The target is a YprB ribonuclease H-like domain-containing protein from Terriglobales, and the sequence used here may be just one domain of it. The site lies toward its C-terminus, on a surface of helices and adjoining loops. The binder is an antibody Fv, whose residues carry a VH or VL label and are numbered sequentially along each chain. Residues without a chain label belong to the target.

Target sequence: MATLVVDTGQDIVGIYSVQSRCFRFYRDQSIARAIRRLQSAHEVITYNGKHYDLEKLGKFAGLSSALPLKGVHSDMRSICWSDRIWGMDLISTYKMHLGDCPTFPDTHEGSVECDCYMTFKLWQLWNETN

Starting design: VH: QVQLQQSGPGLVKPSGTLSLTCAVSGASVSSKGIWSWVRQSPGRGLEWIGGILSSGSPLYSPSLKSRVTMSVDQPKNQFSLHLTSVTAADTAVYYCARYGGKDAYWGQGTLVTVSS VL: DIQLTQSPSSLSVSVGDRVTITCRASQAIGLSLAWYQQKPGKAPKLLLYAADKLQSGVPSRFSGSGSGTDFTLTISSLQPEDFATYYCQHGLLRVFFGGGTKVEIK

Every structure and every change in binding below comes from a computer's assessment of predicted interfaces, not from measurement.

At the start, VH Lys32, Gly33 and Ser54 hydrogen-bond to Asn127 or Glu128, while VH Ile34 and VL Leu92 rest against Thr129. VL Ile2, Gln27, Ile29 and His90 surround Met96, and VL Arg94 and VH Leu59 meet Leu98. Each mutant is built on the baseline, the best design so far, and compared with it.

We begin with VL p.Arg94Met in CDR-L3, which is predicted to bind more loosely than the baseline. Arginine hydrogen-bonds to the backbone of Lys95 and lies along His97, Leu98 and Gly99. Methionine keeps a long, flexible chain but has no side-chain hydrogen-bond donor, which may be the cost. The mutant has no reliable docked structure, so its new contacts are unknown.

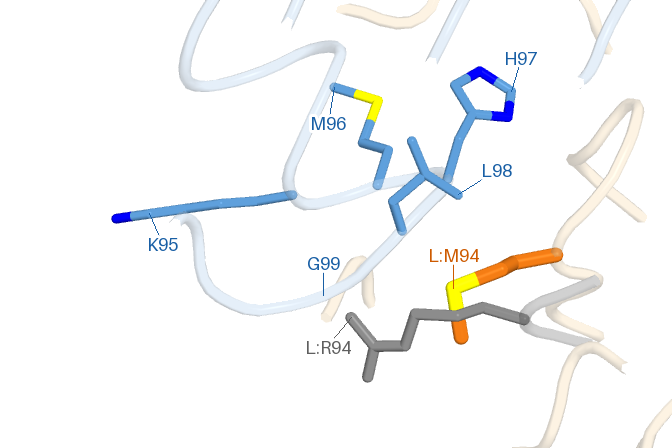
VL p.Arg94Met beside Lys95 through Gly99, with the old side chain gray, the new one orange and target residues blue. Dashes in these pictures mark polar contacts in a single prediction; the discussion ignores those that don't recur across predictions.

VH p.Lys32Arg, in CDR-H1, gives a worse predicted binder. Lysine bonds to the backbone of Asn127 and leans on Asn127 and Glu128. Arginine preserves the charge, yet the complex can no longer be placed with confidence. Perhaps its broad, flat guanidinium group fits poorly where a compact amine sits.

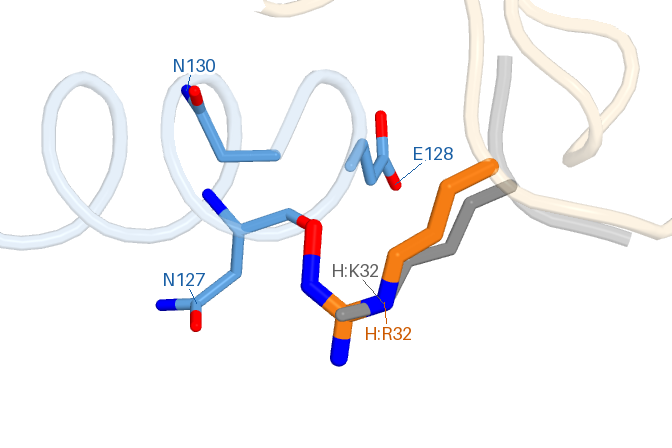
VH p.Lys32Arg with Asn127, Glu128 and Asn130.

In the modelled complex, the VH p.Gly33His mutant binds less favorably than the baseline. This CDR-H1 glycine makes a backbone-to-backbone hydrogen bond with Glu128, and histidine leaves the docking uncertain. Such a bond needs the chains to approach closely, so a side chain here may crowd the target or bend the loop.

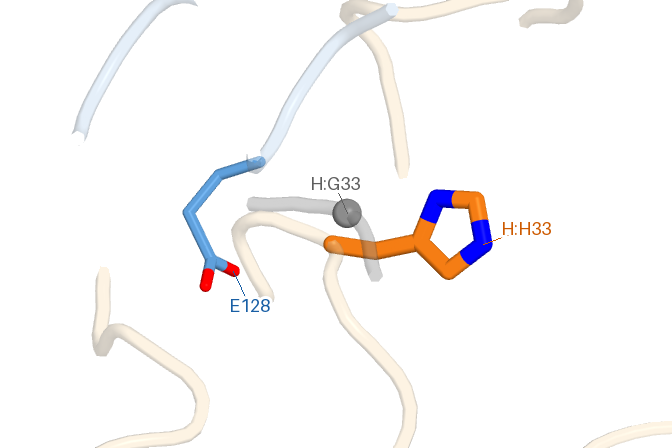
VH p.Gly33His near Glu128, with the mutant overlaid on the baseline's pose.

Next come VH p.Ser54Glu and VH p.Leu59Phe in CDR-H2, together probably looser than the baseline by prediction. Serine bonds to Glu128 through both backbone and side chain, and leucine touches Leu98. No dependable arrangement emerges for the mutant. Glutamate could repel Glu128 and phenylalanine could be too bulky, but the pair does not separate these effects.

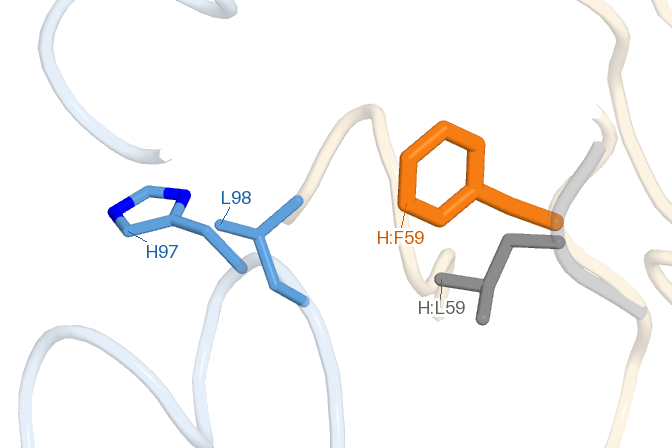
VH p.Leu59Phe near His97 and Leu98, with the mutant overlaid on the baseline's pose.

VH p.Leu59Asn with VH p.Tyr99Gly: a worse binder in the calculation. Asparagine puts a polar amide where leucine meets Leu98. VH Tyr99, in CDR-H3, has no consistent target contact, though its ring may support the antibody's own loops. The docking is again unresolved, and either substitution could be responsible.

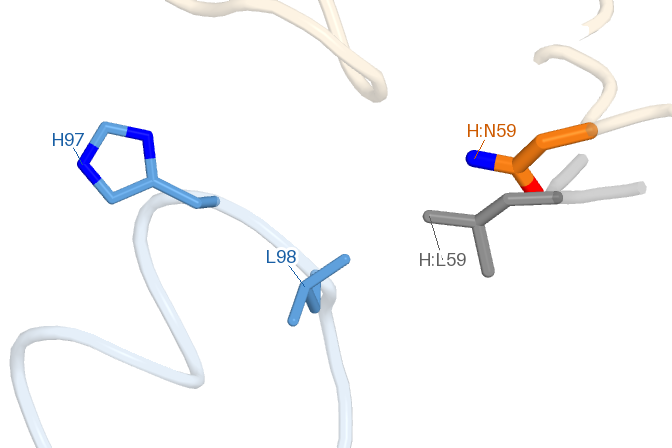
VH p.Leu59Asn with His97 and Leu98.

The mutant carrying VH p.Gly101Pro and VL p.Leu93Arg is modelled to bind less favorably than the baseline. The CDR-H3 glycine only grazes Thr129, and the CDR-L3 leucine lightly brushes His97, Leu98 and Leu125. With no trustworthy structure for the mutant, we can only suggest that proline restricts the loop, or that a charge is unwelcome beside the target's leucines.

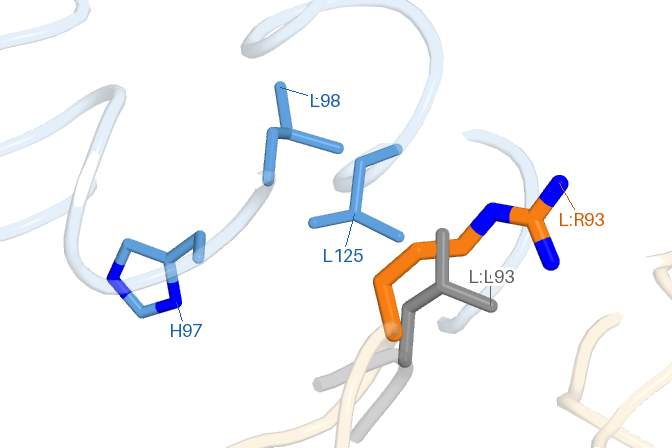
VL p.Leu93Arg with His97, Leu98 and Leu125.

Consider VL p.Gly30Tyr in CDR-L1, which is predicted to bind more tightly than the baseline. Glycine hardly reaches Trp81 and Ile85, whereas tyrosine settles against Cys80, Trp81, Ser82 and Ile85. VL Leu92 also gains contact with Leu125. The likely explanation is that the aromatic ring covers a largely nonpolar patch that glycine leaves open. This mutant becomes the baseline.

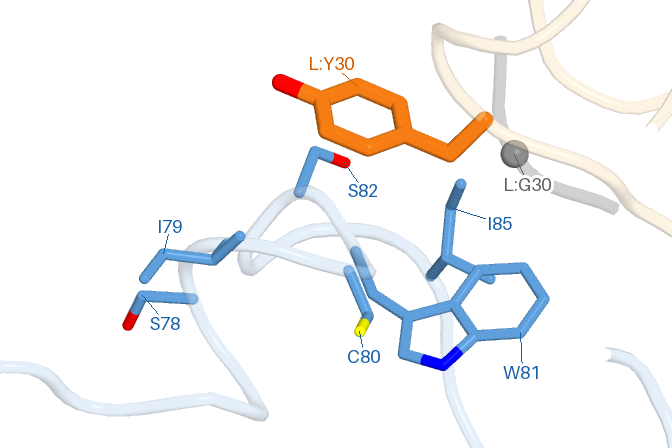
VL p.Gly30Tyr with Ser78 through Ser82 and Ile85.

VH p.Ile34Tyr with VL p.Arg94Lys: a far worse predicted binder. The CDR-H1 isoleucine rests on Thr129, where tyrosine would need more room. Lysine keeps the arginine's charge but has less reach and fewer donors to offer the Lys95 backbone. No convincing complex results. Together with the methionine mutant, this suggests a preference for arginine at VL 94, although the tyrosine may share the blame.

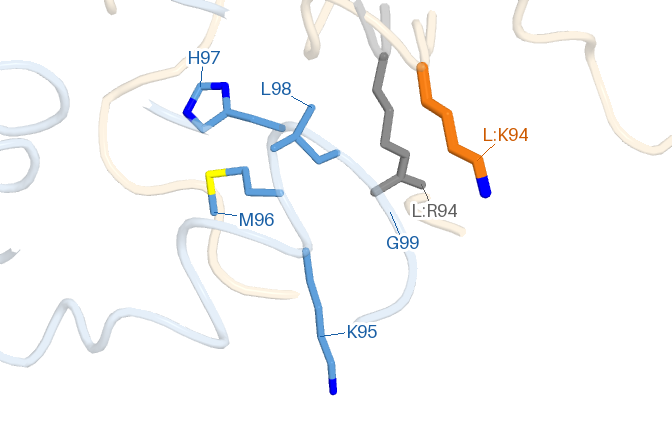
VL p.Arg94Lys with Lys95 through Gly99.

When VH p.Gly33Thr and VH p.Ser55Ile are modelled together, binding is far less favorable than for the baseline. Glycine supplies the backbone bond to Glu128, while the CDR-H2 serine sits at the fringe of Gln124 and Glu128. Both replacements are beta-branched, adding bulk close to the backbone, and the docking becomes uncertain. This agrees with a need for glycine at VH 33 but does not isolate it.

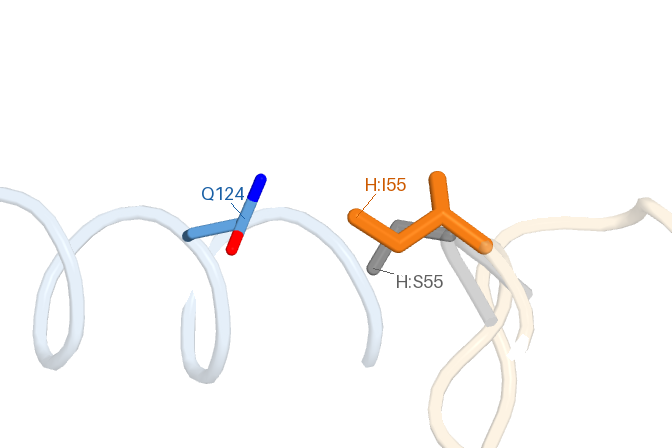
VH p.Ser55Ile near Gln124, with the mutant overlaid on the baseline's pose.

Now take VH p.Leu53Met with VL p.Ser32Tyr, a pair expected to be tighter than the baseline. In CDR-H2, methionine lies against Leu125 and Glu128, just as leucine does by this stage. In CDR-L1, tyrosine turns the serine's glancing contact with His97 into real packing, plausibly because its ring offers a broad surface. Meanwhile VH Gly33 loses its bond to the Glu128 backbone, and VL Arg94 loses contact with Leu98. The tyrosine makes the more visible change, but neither substitution is tested alone. Both enter the baseline.

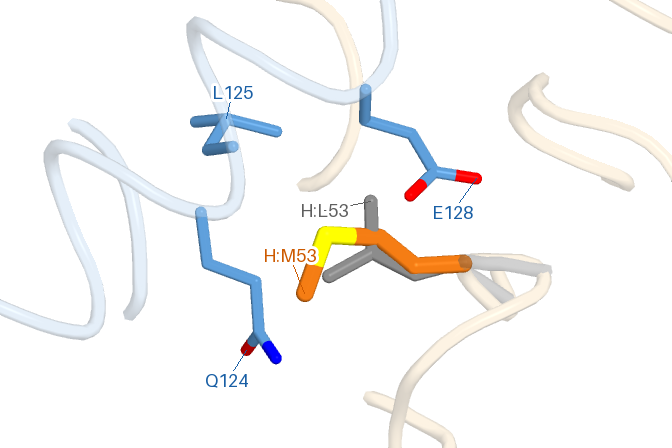
VH p.Leu53Met with Gln124, Leu125 and Glu128.

VH p.Gly101Ser: essentially no change in predicted binding. Where glycine just skims Thr129, serine bonds to its backbone through both main chain and hydroxyl, and also bonds to Asn130. The backbone bond between VH Gly33 and Glu128 returns. Why is there no gain? Hydrogen bonds at an exposed chain end may merely replace bonds to water. The baseline keeps glycine.

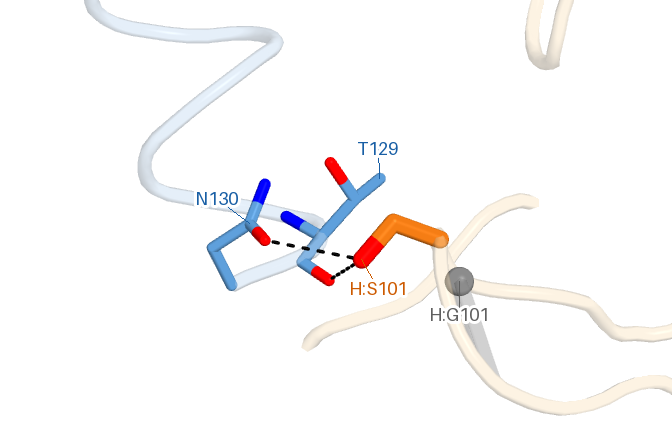
VH p.Gly101Ser with Thr129 and Asn130.

In the computed complex, the mutant with VH p.Ser55Ile and VL p.Tyr30Ile binds far less favorably than the baseline. VH Ser55 now hydrogen-bonds to Glu128, and isoleucine exchanges that bond for packing against Gln124. At VL 30, isoleucine holds Cys80 and Trp81 but gives up Ser82 and Ile85. Either loss could matter, and the second suggests that a nonpolar side chain needs the reach of a ring to cover this patch.

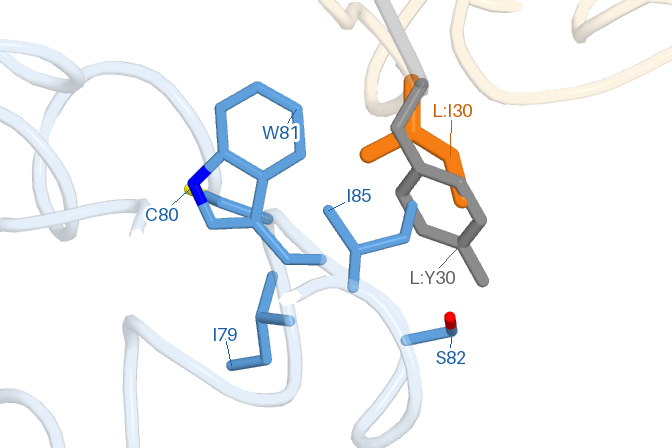
VL p.Tyr30Ile with Ile79 through Ser82 and Ile85.

We turn to VH p.Met53Tyr with VL p.Tyr30Ser, predicted to be far looser than the baseline. At VH 53, tyrosine meets Gln124 instead of Leu125 and Glu128, as though the ring cannot fit the methionine's place. At VL 30, serine retains Cys80 and Trp81 and bonds to His97, but lets go of Ser82 and Ile85. VL Gln27 also slips off Met96. The effects are entangled, though both replacements for VL Tyr30 uncover the same residues.

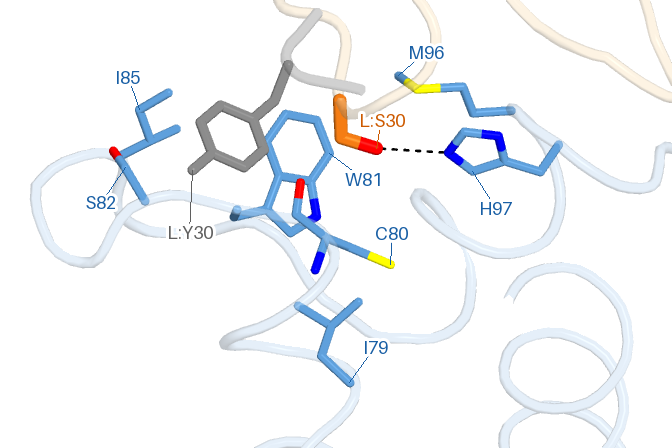
VL p.Tyr30Ser with Ile79 through Ser82, Ile85, Met96 and His97.

VH p.Gly100Arg, in CDR-H3, yields a worse computed binder. Glycine is only marginally in touch with Thr129, and arginine drifts past Asn127 through Asn130 without gripping them. Elsewhere, VH Gly33, VH Gly101 and VL Tyr30 gain bonds to the target's backbone. However, VH Lys32 loses its bond to Asn127, VH Leu59 leaves Leu98, and VL Ile2 leaves Met96. The long side chain seems to shift the interface at the expense of established contacts.

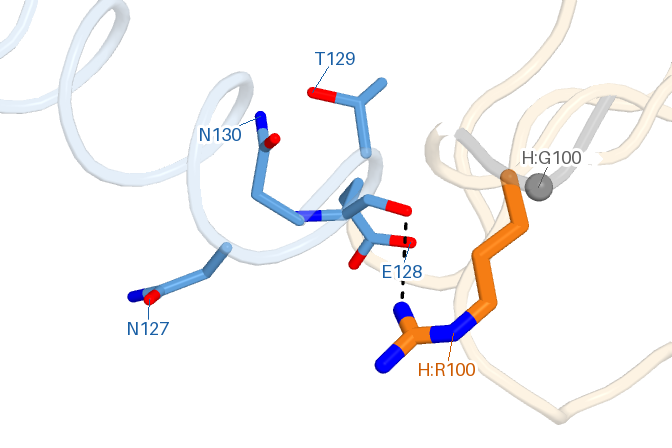
VH p.Gly100Arg with Asn127 through Asn130.

In the modelled complex, the VL p.His90Trp mutant binds more favorably than the baseline. The CDR-L3 histidine packs against Met96, while tryptophan spans both Met96 and His97. Its larger, less polar ring probably buries more of the methionine and fills space beside the target's histidine. The baseline takes on this substitution.

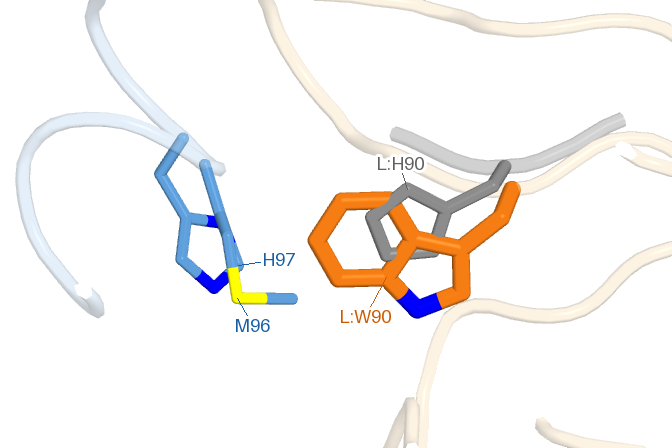
VL p.His90Trp with Met96 and His97.

On this background, VH p.Gly101Ser is predicted to be about indistinguishable from the baseline. Serine again replaces a faint contact with hydrogen bonds to Thr129 and Asn130, and VH Gly33 regains its bond to the Glu128 backbone. This time VL Leu92 loses contact with Leu125. The added polar contacts again bring no apparent net benefit, so glycine stays.

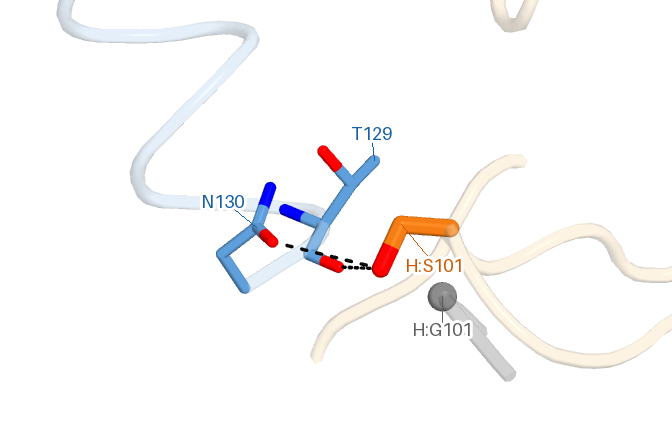
VH p.Gly101Ser with Thr129 and Asn130.

The best design overall therefore carries VH p.Leu53Met, VL p.Gly30Tyr, VL p.Ser32Tyr and VL p.His90Trp. It is predicted to bind far better than the start, with a confidently modelled interface.

Final design: VH: QVQLQQSGPGLVKPSGTLSLTCAVSGASVSSKGIWSWVRQSPGRGLEWIGGIMSSGSPLYSPSLKSRVTMSVDQPKNQFSLHLTSVTAADTAVYYCARYGGKDAYWGQGTLVTVSS VL: DIQLTQSPSSLSVSVGDRVTITCRASQAIYLYLAWYQQKPGKAPKLLLYAADKLQSGVPSRFSGSGSGTDFTLTISSLQPEDFATYYCQWGLLRVFFGGGTKVEIK

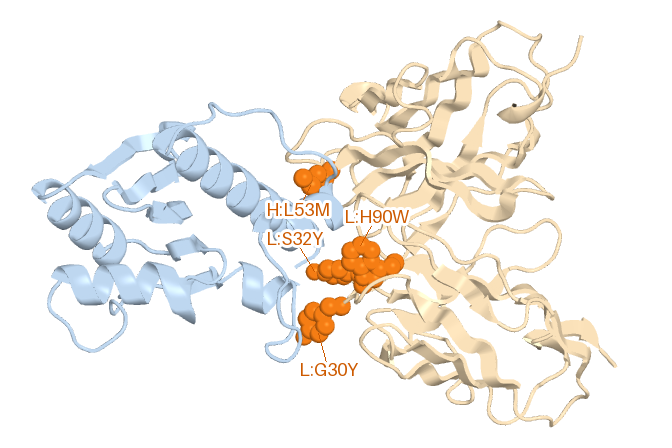
The whole final complex, with the target pale blue, the binder pale orange and side chains that differ from the start as orange spheres.

What does this target want from a binder? The predictions favor broad aromatic side chains on VL: tyrosine at 30 across Cys80, Trp81, Ser82 and Ile85, and tryptophan at 90 over Met96 and His97. VL Tyr32 against His97 and the flexible VH Met53 against Leu125 and Glu128 are favored as a pair. Nonpolar packing continues with VL Ile2 on Met96, VL Leu92 on Leu125 and VH Leu59 on Leu98.

For polar contacts, the predictions favor keeping VL Arg94 at the Lys95 backbone, VH Lys32 at the Asn127 backbone and glycine at VH 33 beside Glu128. Small hydroxyl side chains at VH 54 and 55 also appear to suit Glu128, although that evidence comes from paired substitutions. They argue against adding bulk at VH 33 or arginine at VH 100, against shrinking VL Tyr30, and against assuming that equal charge makes residues interchangeable. Extra hydrogen bonds to Thr129 and Asn130 bring no predicted gain.